# Minibinder contacts with a CARDB domain-containing protein

The target is a CARDB domain-containing protein from uncultured Lamprocystis sp.

Target sequence: MDVVRHGHWWRILPTAKSEKNLSHPNLPGFGVTAIDLTPNRPTAGGTFSAAVTVKNRGTAPGDAGTLALWVDQPGVPACGTAGDAAVAVGTLANGASRTLTFDGLPAGAAGAKLLRAFVDYTCVNTEAYDANNQRVKPYTVVP

Starting binder: DIDVRIPPSYEVSEVLVDMEPLAGGETEVTVFFLDARLTAVARVRLRLRDGRFTLLSDRLYPR

Predicted starting complex, target first:
């Protein structure tokens, strides 16, 4: 599948195998580098787990704060906005990664969802260039 | 081919796709259009069968 801009229109083509989107930038500081769901297609009314990997791309150890997660959040939450779940990350050495697991997440109603993870969601390490503190994962909840 | 109109003021920067295989050789496809902050600006749902798309729904998110 391929997606091509044509003026104010976007054309979606079934014949191309290009499903790679824009690369997420690897900016300095704390970022979310991966989101893995189990199962990949949760059942409506059921629960699922998310494994979220955070990384310190900075040059020094630092406190990555708290990782928050929304099971279906199309917008960008402001600092301190409560998620559906949160887990403390704490201190990461420079270059270190840590995977944090959210269990028992509510799948809710069937349909297309956009999961959002936000490391340091209270913005303890607020910077003008925190573009990589969040990551989204599209998924489908099945009936 | 499916054409979707997204106003230029939405400034699409990224496109993410989720595919769900269905019974009978069909695939349900969800396309999210995102701005540079990762705000979803549009969502399109399609059925893929025999190399052809059918539009199921489209949605613009409010700004």
């Amino acid at each position: 599948m391929d997606v091509v801009r044509h003026g104010h229109w976007w054309r979606i083509l079934p014949t191309a195998k290009s499903e790679k989107n824009l690369s997420h930038p690897n900016l300095p500081g704390f970022g979310v580098t991966a989101i893995d769901l189990t199962p990949n297609r949760p059942t409506a009314g059921g629960t699922f787990s998310a494994a979220v990997t955070v990384k310190n791309r900075g040059t020094a150890p630092g406190d990555a704060g708290t990782l928050a997660l929304w099971v279906d959040q199309p917008g960008v939450p402001a600092c301190g906005t409560a998620g559906d779940a949160a887990v403390a990350v704490g201190t990461l050495a420079n270059g270190a990664s840590r995977t944090l697991t959210f269990d028992g997440l509510p799948a809710g109603a069937a349909g297309a969802k956009l999961l959002r993870a936000f490391v340091d969601y209270t913005c303890v390490n607020t910077e003008a260039y925190d573009a990589n503190n969040q990551r989204v994962k599209p998924y489908t909840v099945v009936p | 081919d499916i054409d979707v109109r997204i106003p230029p003021s939405y400034e699409v920067s990224e496109v993410l796709v989720d595919m769900e295989p269905l019974a009978g050789g069909e695939t349900e496809v969800t396309v999210f259009f995102l701005d540079a902050r990762l705000t979803a600006v549009a969502r399109v749902r399609l059925r893929l069968r025999d190399g052809r798309f059918t539009l199921l729904s489209d949605r613009l998110y409010p700004r």

All structures and outcomes here are computed, and none has been tested by experiment.

## The binder's N-terminal segment and neighbouring strands

What does R5P+E20N do, given that binder Arg5 rests on target Trp9, and Glu20 on target Arg41, Thr140 and Val142?

Result: The modelled interaction gets stronger, making this mutant the running best. Pro5 keeps the Trp9 contact, Asn20 loses Val142 but hydrogen-bonds to Arg41, and binder Arg45 reaches target Ala112. The new bond or a stiffer proline loop may help.

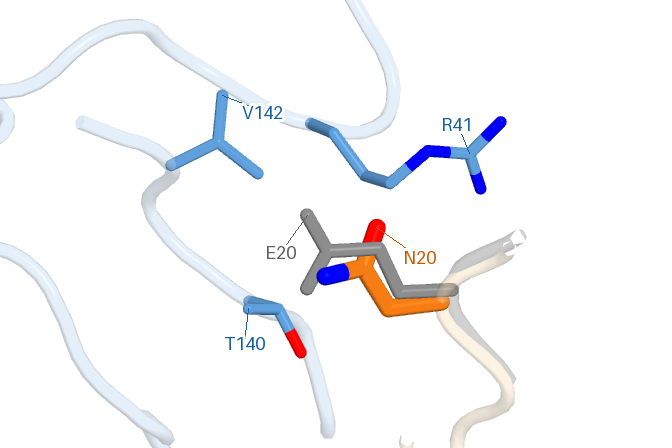
E20N beside target Arg41, Thr140 and Val142, with the old side chain gray, the new one orange and target residues blue. Dashes in these pictures mark polar contacts in a single prediction; a bond that most other predictions lack is treated as absent in the text.

Binder Ile6, Val44 and Arg45 touch target Trp10, Ile12 and Ala112, respectively. How does I6L+V44I+R45Y fare?

Result: It is predicted to destabilize the complex greatly, leaving no reliable pose. Two replacements are conservative, but shape may matter in these hydrophobic contacts, or tyrosine may fit poorly.

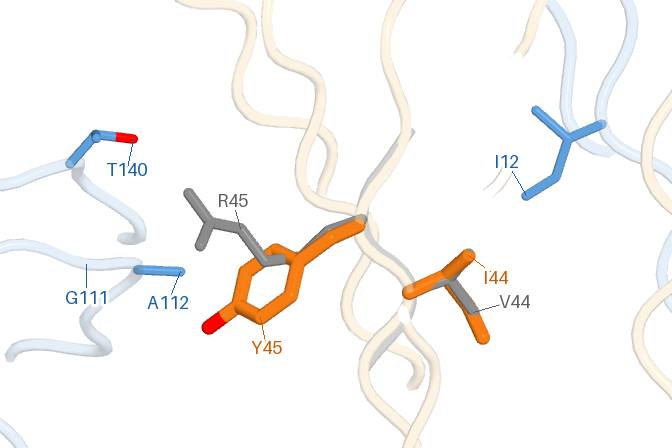
R45Y and V44I, overlaid on the earlier pose, near target Ile12 and Ala112.

What follows from E14M+L38Y+Y61H? Binder Glu14 touches target Leu22, and Tyr61 target Pro74. Leu38 lies against target His24 and Gln134, its backbone bonded to Arg116.

Result: The modelled interaction gets far weaker, and the binder's placement is uncertain. A tyrosine ring may crowd the site around His24, though the replacements cannot be separated.

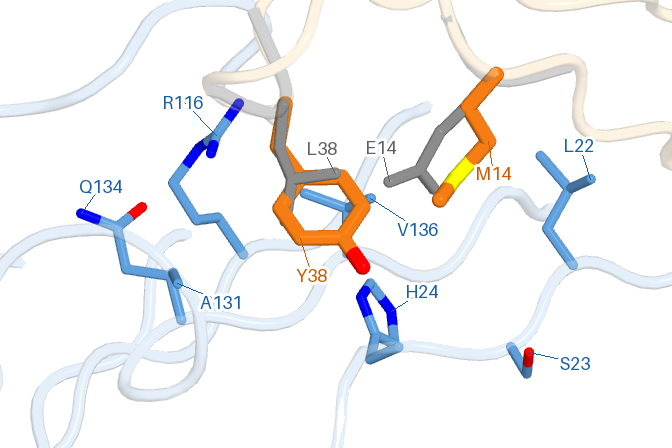
L38Y and E14M, overlaid on the earlier pose, near target Leu22, His24 and Gln134.

Binder Asp1 contacts target Arg11 and Leu13, Ser13 has no lasting contact, and Thr39 grazes the target's Pro74 loop. What about D1G+S13A+T39R?

Result: This mutant is predicted to stabilize the complex and becomes the running best. Gly1 only brushes target Ile12 to Pro14, while Ala13 and Arg39 behave much like their predecessors. The contacts do not explain the gain.

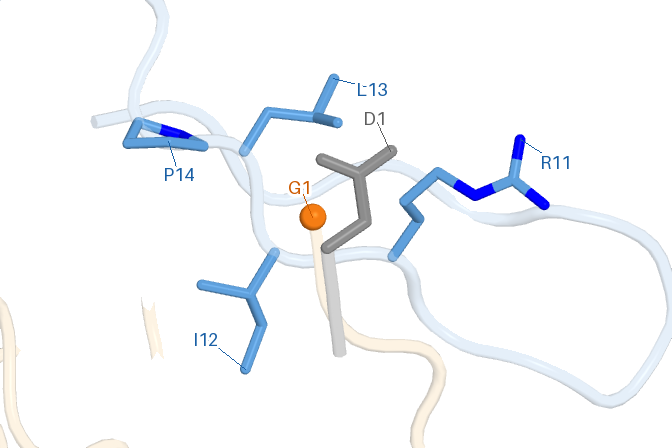
D1G beside target Arg11, Ile12, Leu13 and Pro14.

What happens with T30F+A36S, where binder Thr30 touches target Ala112 and Ala36 has no regular partner?

Result: The modelled interaction is about the same, so the running best stands. Phe30 still touches Ala112, and Ser36 remains free. Nearby gains and losses may cancel: binder Arg43, for example, takes over from Arg45 against Ala112.

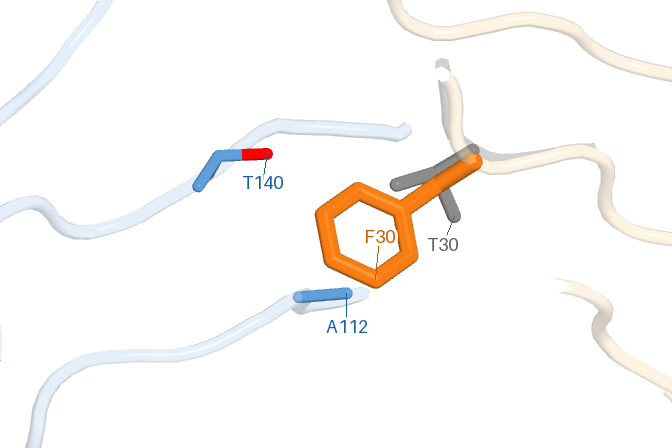
T30F beside target Ala112 and Thr140.

## The loop facing target Pro74 and His24

Binder Asp3 forms a salt bridge with target Arg11 and, like Pro5, touches target Trp9. Ala40 rests on target Pro74, with a hydrogen bond between their backbones. What does D3S+P5I+A40L do?

Result: Predicted stability hardly changes, and the mutant is not kept. Ser3 and Ile5 lose the salt bridge and Trp9 packing, while Leu40 preserves both Pro74 contacts. The lost contacts seem dispensable, unless leucine compensates.

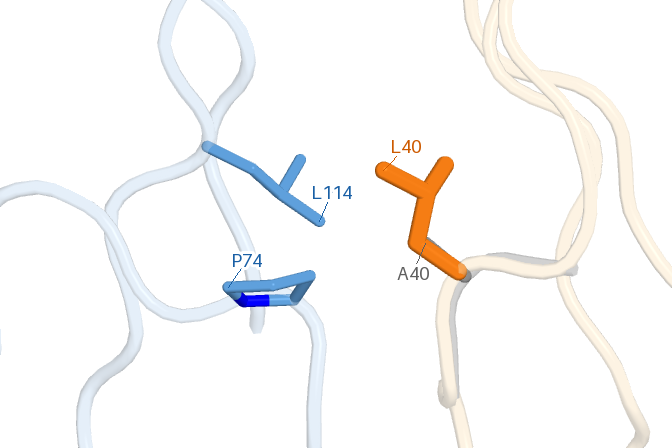
A40L beside target Pro74 and Leu114.

How does M19R+L38Q+F53L compare? The backbones of binder Met19 and Leu38 bond to target Arg41 and Arg116, respectively, and Leu38 also touches target His24. Phe53 covers target Met1 and Ile12 to Pro14.

Result: The modelled interaction gets stronger, and this is the new running best. Gln38 keeps the Arg116 bond, hydrogen-bonds to His24 and the target's Val136 backbone, and packs against Arg135 and Val136. Leu53 keeps the same partners, Arg19 loses its bond, and binder Leu34 reaches Val136. An amide that both donates and accepts hydrogen bonds plausibly suits this polar site, although its effect is not isolated.

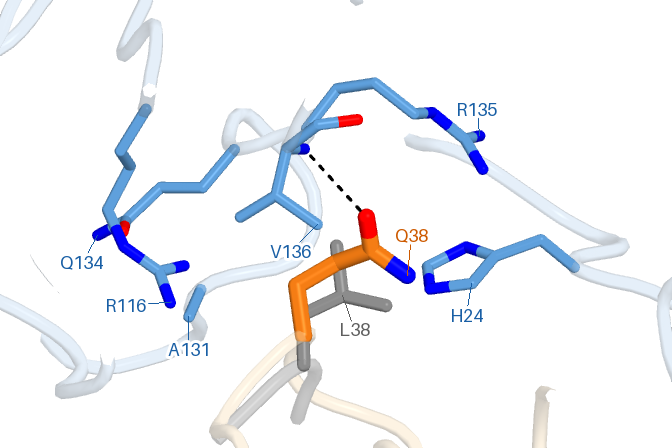
L38Q among target His24, Arg116, Arg135 and Val136.

Binder Glu14 now forms a salt bridge with target Arg135, Asn20 bonds to target Arg41, and Phe32 lies on target Lys113, Leu114 and Pro138. What is the effect of E14R+N20R+F32R?

Result: Severe destabilization is predicted, with no dependable pose. Each new arginine would sit near a positive target residue, so repulsion is a likely cause.

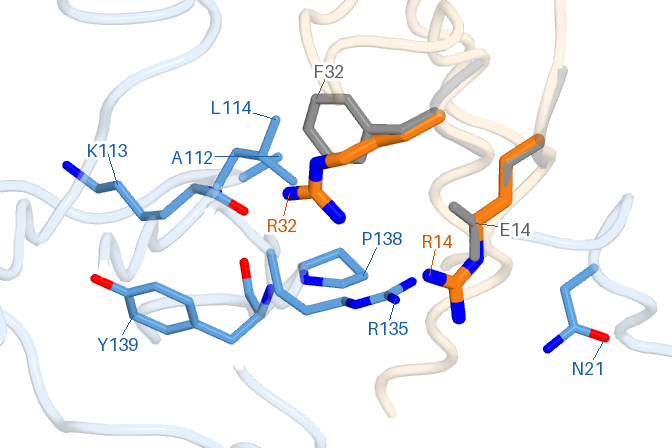
E14R and F32R, overlaid on the earlier pose, near target Lys113, Leu114, Arg135 and Pro138.

What about P21W+A40I+Y61V, when binder Pro21 skims target Arg41, and Ala40 and Tyr61 both rest on target Pro74?

Result: The modelled interaction gets much weaker, and the pose is doubtful. Leucine was tolerated at position 40, so bulk there is an unlikely explanation. Isoleucine's branch near the backbone, the loss of tyrosine's ring or the new tryptophan could matter.

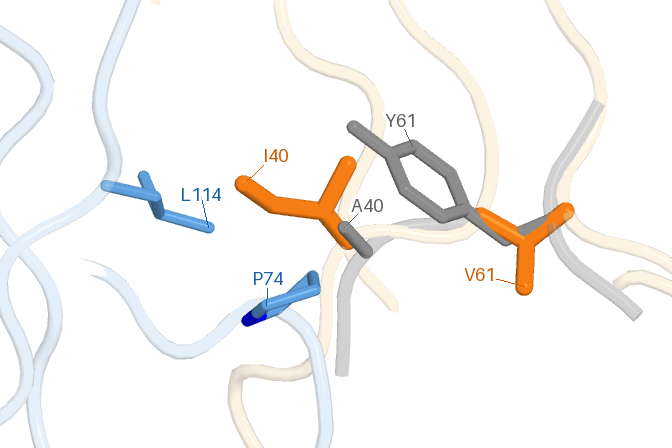
A40I and Y61V, overlaid on the earlier pose, near target Pro74 and Leu114.

## Contacts in and beside the binder's strands

Binder Val12 packs against target Trp10, while Pro21 and Glu28 only graze target Arg41 and Thr140, respectively. How does V12R+P21W+E28G fare?

Result: It is predicted to destabilize the complex sharply, and no convincing pose emerges. Arginine may spoil a compact hydrophobic contact, and glycine may loosen the binder's strand.

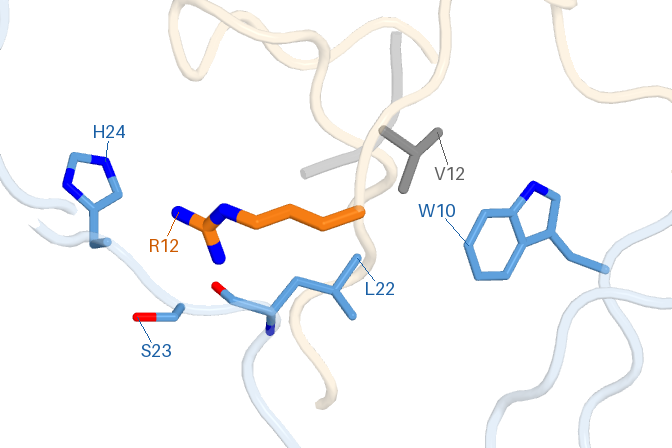
V12R, overlaid on the earlier pose, near target Trp10, Leu22 and His24.

What does I2A+E14D+A40R do? Binder Ile2 and Ala40 make backbone hydrogen bonds with target Ile12 and Pro74, respectively, and Glu14 pairs with target Arg135.

Result: A far weaker interaction is modelled, without a trustworthy placement. Alanine favors strands less than isoleucine does, aspartate may fall short of Arg135, and Arg40 would add positive charge near target Arg116.

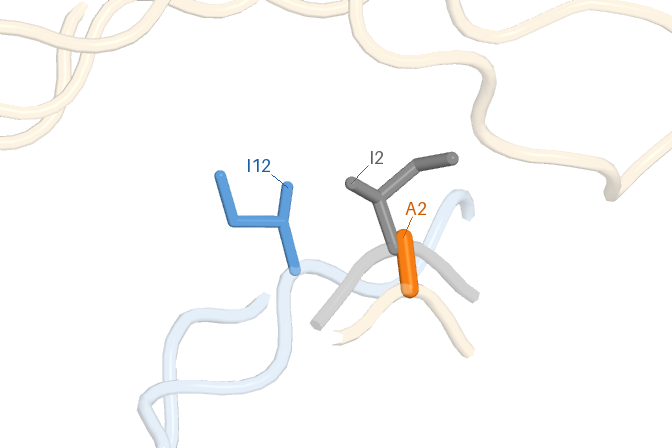
I2A, overlaid on the earlier pose, beside target Ile12.

Binder Asp18 hydrogen-bonds to the backbone and side chain of target Thr140, Phe32 covers target Leu114 and Pro138, and Gln38 bonds to target His24 and Val136. What follows from D18G+F32Y+Q38E?

Result: The modelled interaction weakens greatly, and the pose is unresolved. Glycine has no side chain to bond with Thr140, and glutamate cannot donate a hydrogen bond as glutamine does. Either loss, or tyrosine's added hydroxyl, could be responsible.

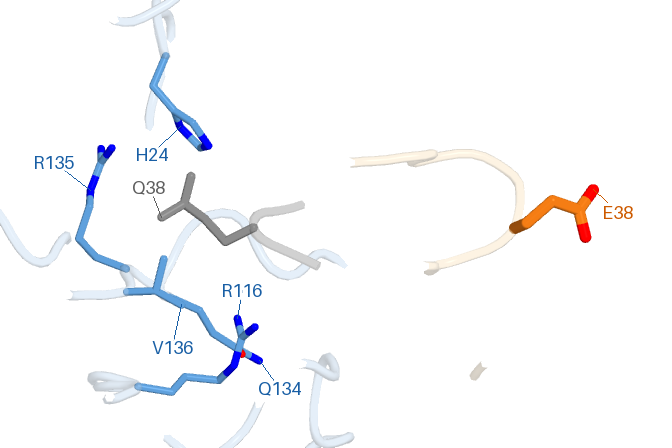
Q38E, overlaid on the earlier pose, among target His24, Arg116, Arg135 and Val136.

What happens with V17S+R39D, where binder Val17 touches target Glu19 and Arg39 touches target Val76?

Result: The complex is predicted to be about as stable as before, and the running best stays. Ser17 bonds to the backbones of target Met1 and Ser18, and Asp39 still touches Val76. Charge at position 39 seems to matter little, and extra hydrogen bonds need not bring a net gain.

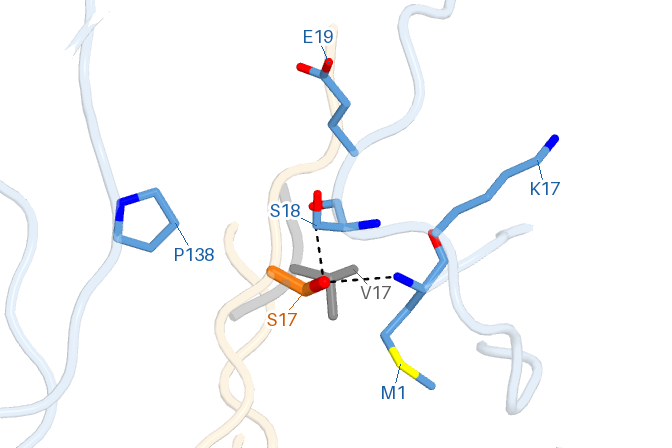
V17S near target Met1, Ser18 and Glu19.

Binder Glu28 scarcely reaches target Thr140, and Ala40 packs and bonds with target Pro74. How does E28Q+A40T compare?

Result: The modelled interaction gets far weaker, with no credible pose. Threonine, like isoleucine, branches next to the backbone and may disturb the Pro74 bond, though E28Q could also contribute.

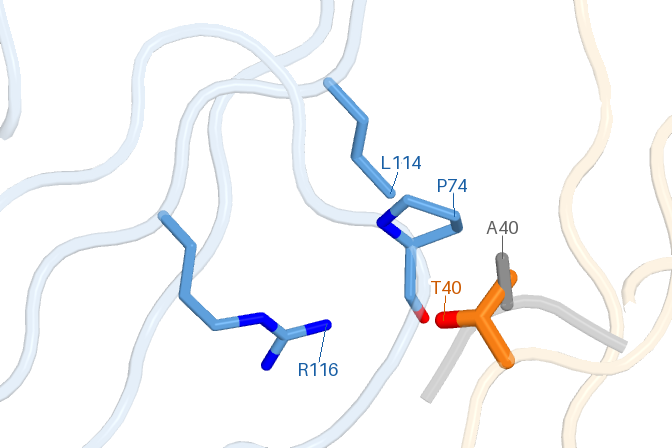
A40T, overlaid on the earlier pose, near target Pro74, Leu114 and Arg116.

## The binder's second strand and its neighbours

What does P21Q+E28D+R45K do, given that binder Pro21 and Glu28 brush target Arg41 and Thr140, respectively, and Arg45 rests on target Ala112?

Result: It is predicted to destabilize the complex heavily. The binder shifts, and none of the new residues holds a contact. Binder Ile2 loses its bond to target Ile12, and Asp3 loses target Trp9 and Arg11. Why such peripheral replacements move the binder is unclear.

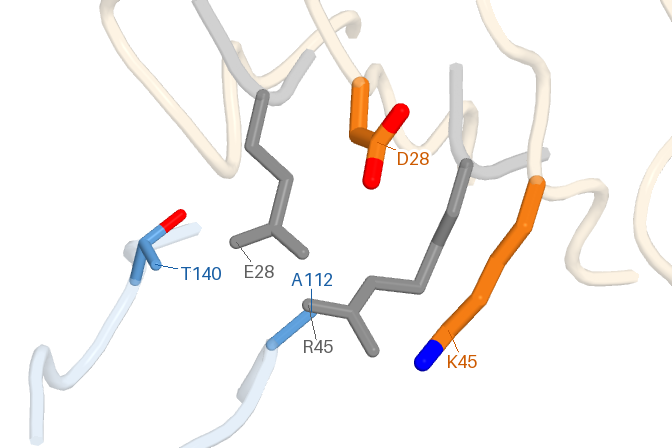
R45K and E28D with target Ala112 and Thr140.

Binder Pro5 touches target Trp9, Glu14 pairs with target Arg135, and Asn20 bonds to target Arg41. What about P5R+E14R+N20K?

Result: The modelled interaction gets much weaker, and the placement is unreliable. Arg5 was present in the starting binder, so positive charges facing the two target arginines are the likelier cause.

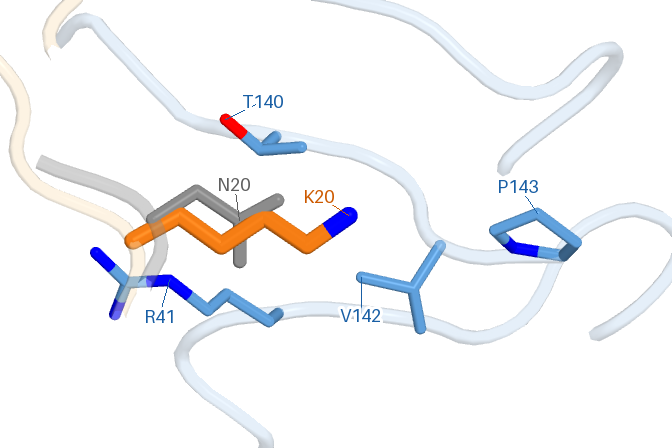
N20K near target Arg41, Thr140 and Val142.

How does E14L+L16G+P21L fare, when binder Glu14 pairs with target Arg135, Leu16 rests on target Pro138, and Pro21 skims target Arg41?

Result: A large loss of stability is predicted, with the pose in doubt. Leu14 cannot form the salt bridge, and Gly16 gives up a packing side chain, so the strand probably loses its grip.

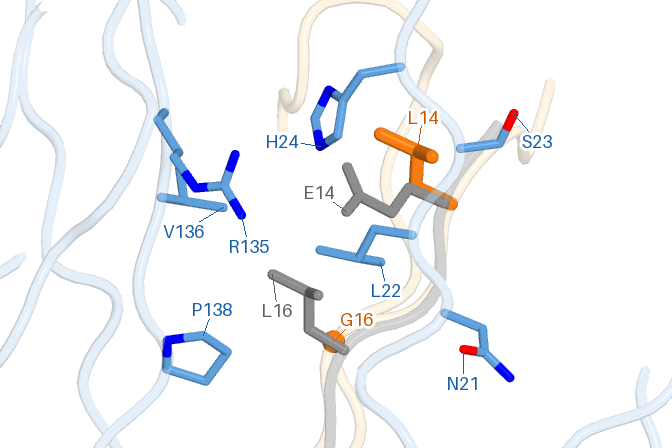
E14L and L16G near target Leu22, Arg135 and Pro138.

Binder Pro5 and Val12 lie against target Trp9 and Trp10, respectively, and Phe32 against target Lys113, Leu114 and Pro138. What follows from P5K+V12M+F32Q?

Result: The modelled interaction weakens drastically, and no firm pose is found. Glutamine probably covers Leu114 and Pro138 poorly, and methionine may not fit as compact valine does.

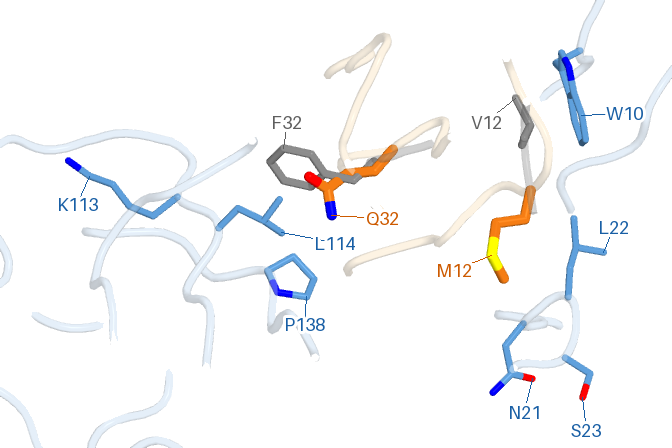
F32Q and V12M, overlaid on the earlier pose, near target Trp10, Leu114 and Pro138.

What does D18E+R39N do? Binder Asp18 bonds to target Thr140 and packs against Pro138 and Tyr139, while Arg39 touches target Val76.

Result: It is predicted to destabilize the complex greatly. Glu18 keeps its packing but trades the Thr140 bonds for a salt bridge with target Arg41. Asn39 bonds to the Val76 backbone, and binder Gln38 stops packing on target Val136. Since position 39 tolerates varied residues, the longer acid at position 18 is the likelier cause.

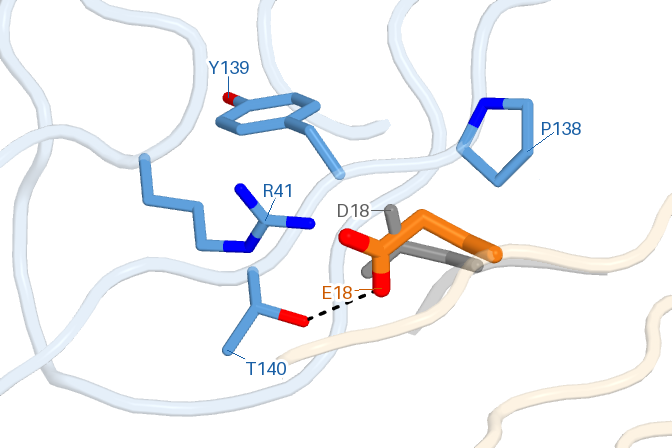
D18E among target Arg41, Pro138, Tyr139 and Thr140.

## What this target wants from a binder

The best design overall is the M19R+L38Q+F53L mutant, which also carries R5P+E20N and D1G+S13A+T39R. Its interface is confidently modelled, and its predicted interaction is far stronger than the starting binder's.

Final binder: GIDVPIPPSYEVAEVLVDRNPLAGGETEVTVFFLDARQRAVARVRLRLRDGRLTLLSDRLYPR

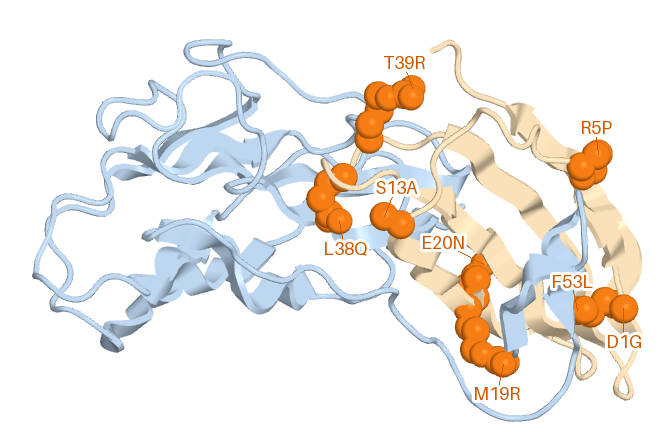
The final complex, with the target pale blue, the binder pale orange and side chains that differ from the start as orange spheres.

Every mutant combines replacements, so preferences at single positions are inferred. The predictions favor a binder whose Ile2 and Val4 pair as a strand with target Ile12 and Trp10. Hydrophobic side chains surround that pairing: binder Ile6, Val12 and Phe33 on Trp10, and Val31, Val44, Leu46 and Leu53 on Ile12. Binder Leu16 and Phe32 cover target Pro138.

At the polar sites, the predictions favor binder Glu14 opposite target Arg135, the short Asp18 at Thr140, Asn20 at Arg41, and Gln38 between His24 and Val136. Alanine or leucine at binder position 40 suits target Pro74, while positions 30 and 39 appear permissive.

The predictions argue against positive charge at binder positions 14 and 20, more polar residues at 32, and isoleucine, threonine or arginine at 40. Even small changes in acid length at 14 or 18 appear risky, as does replacing Pro21 or Glu28 despite their faint contacts.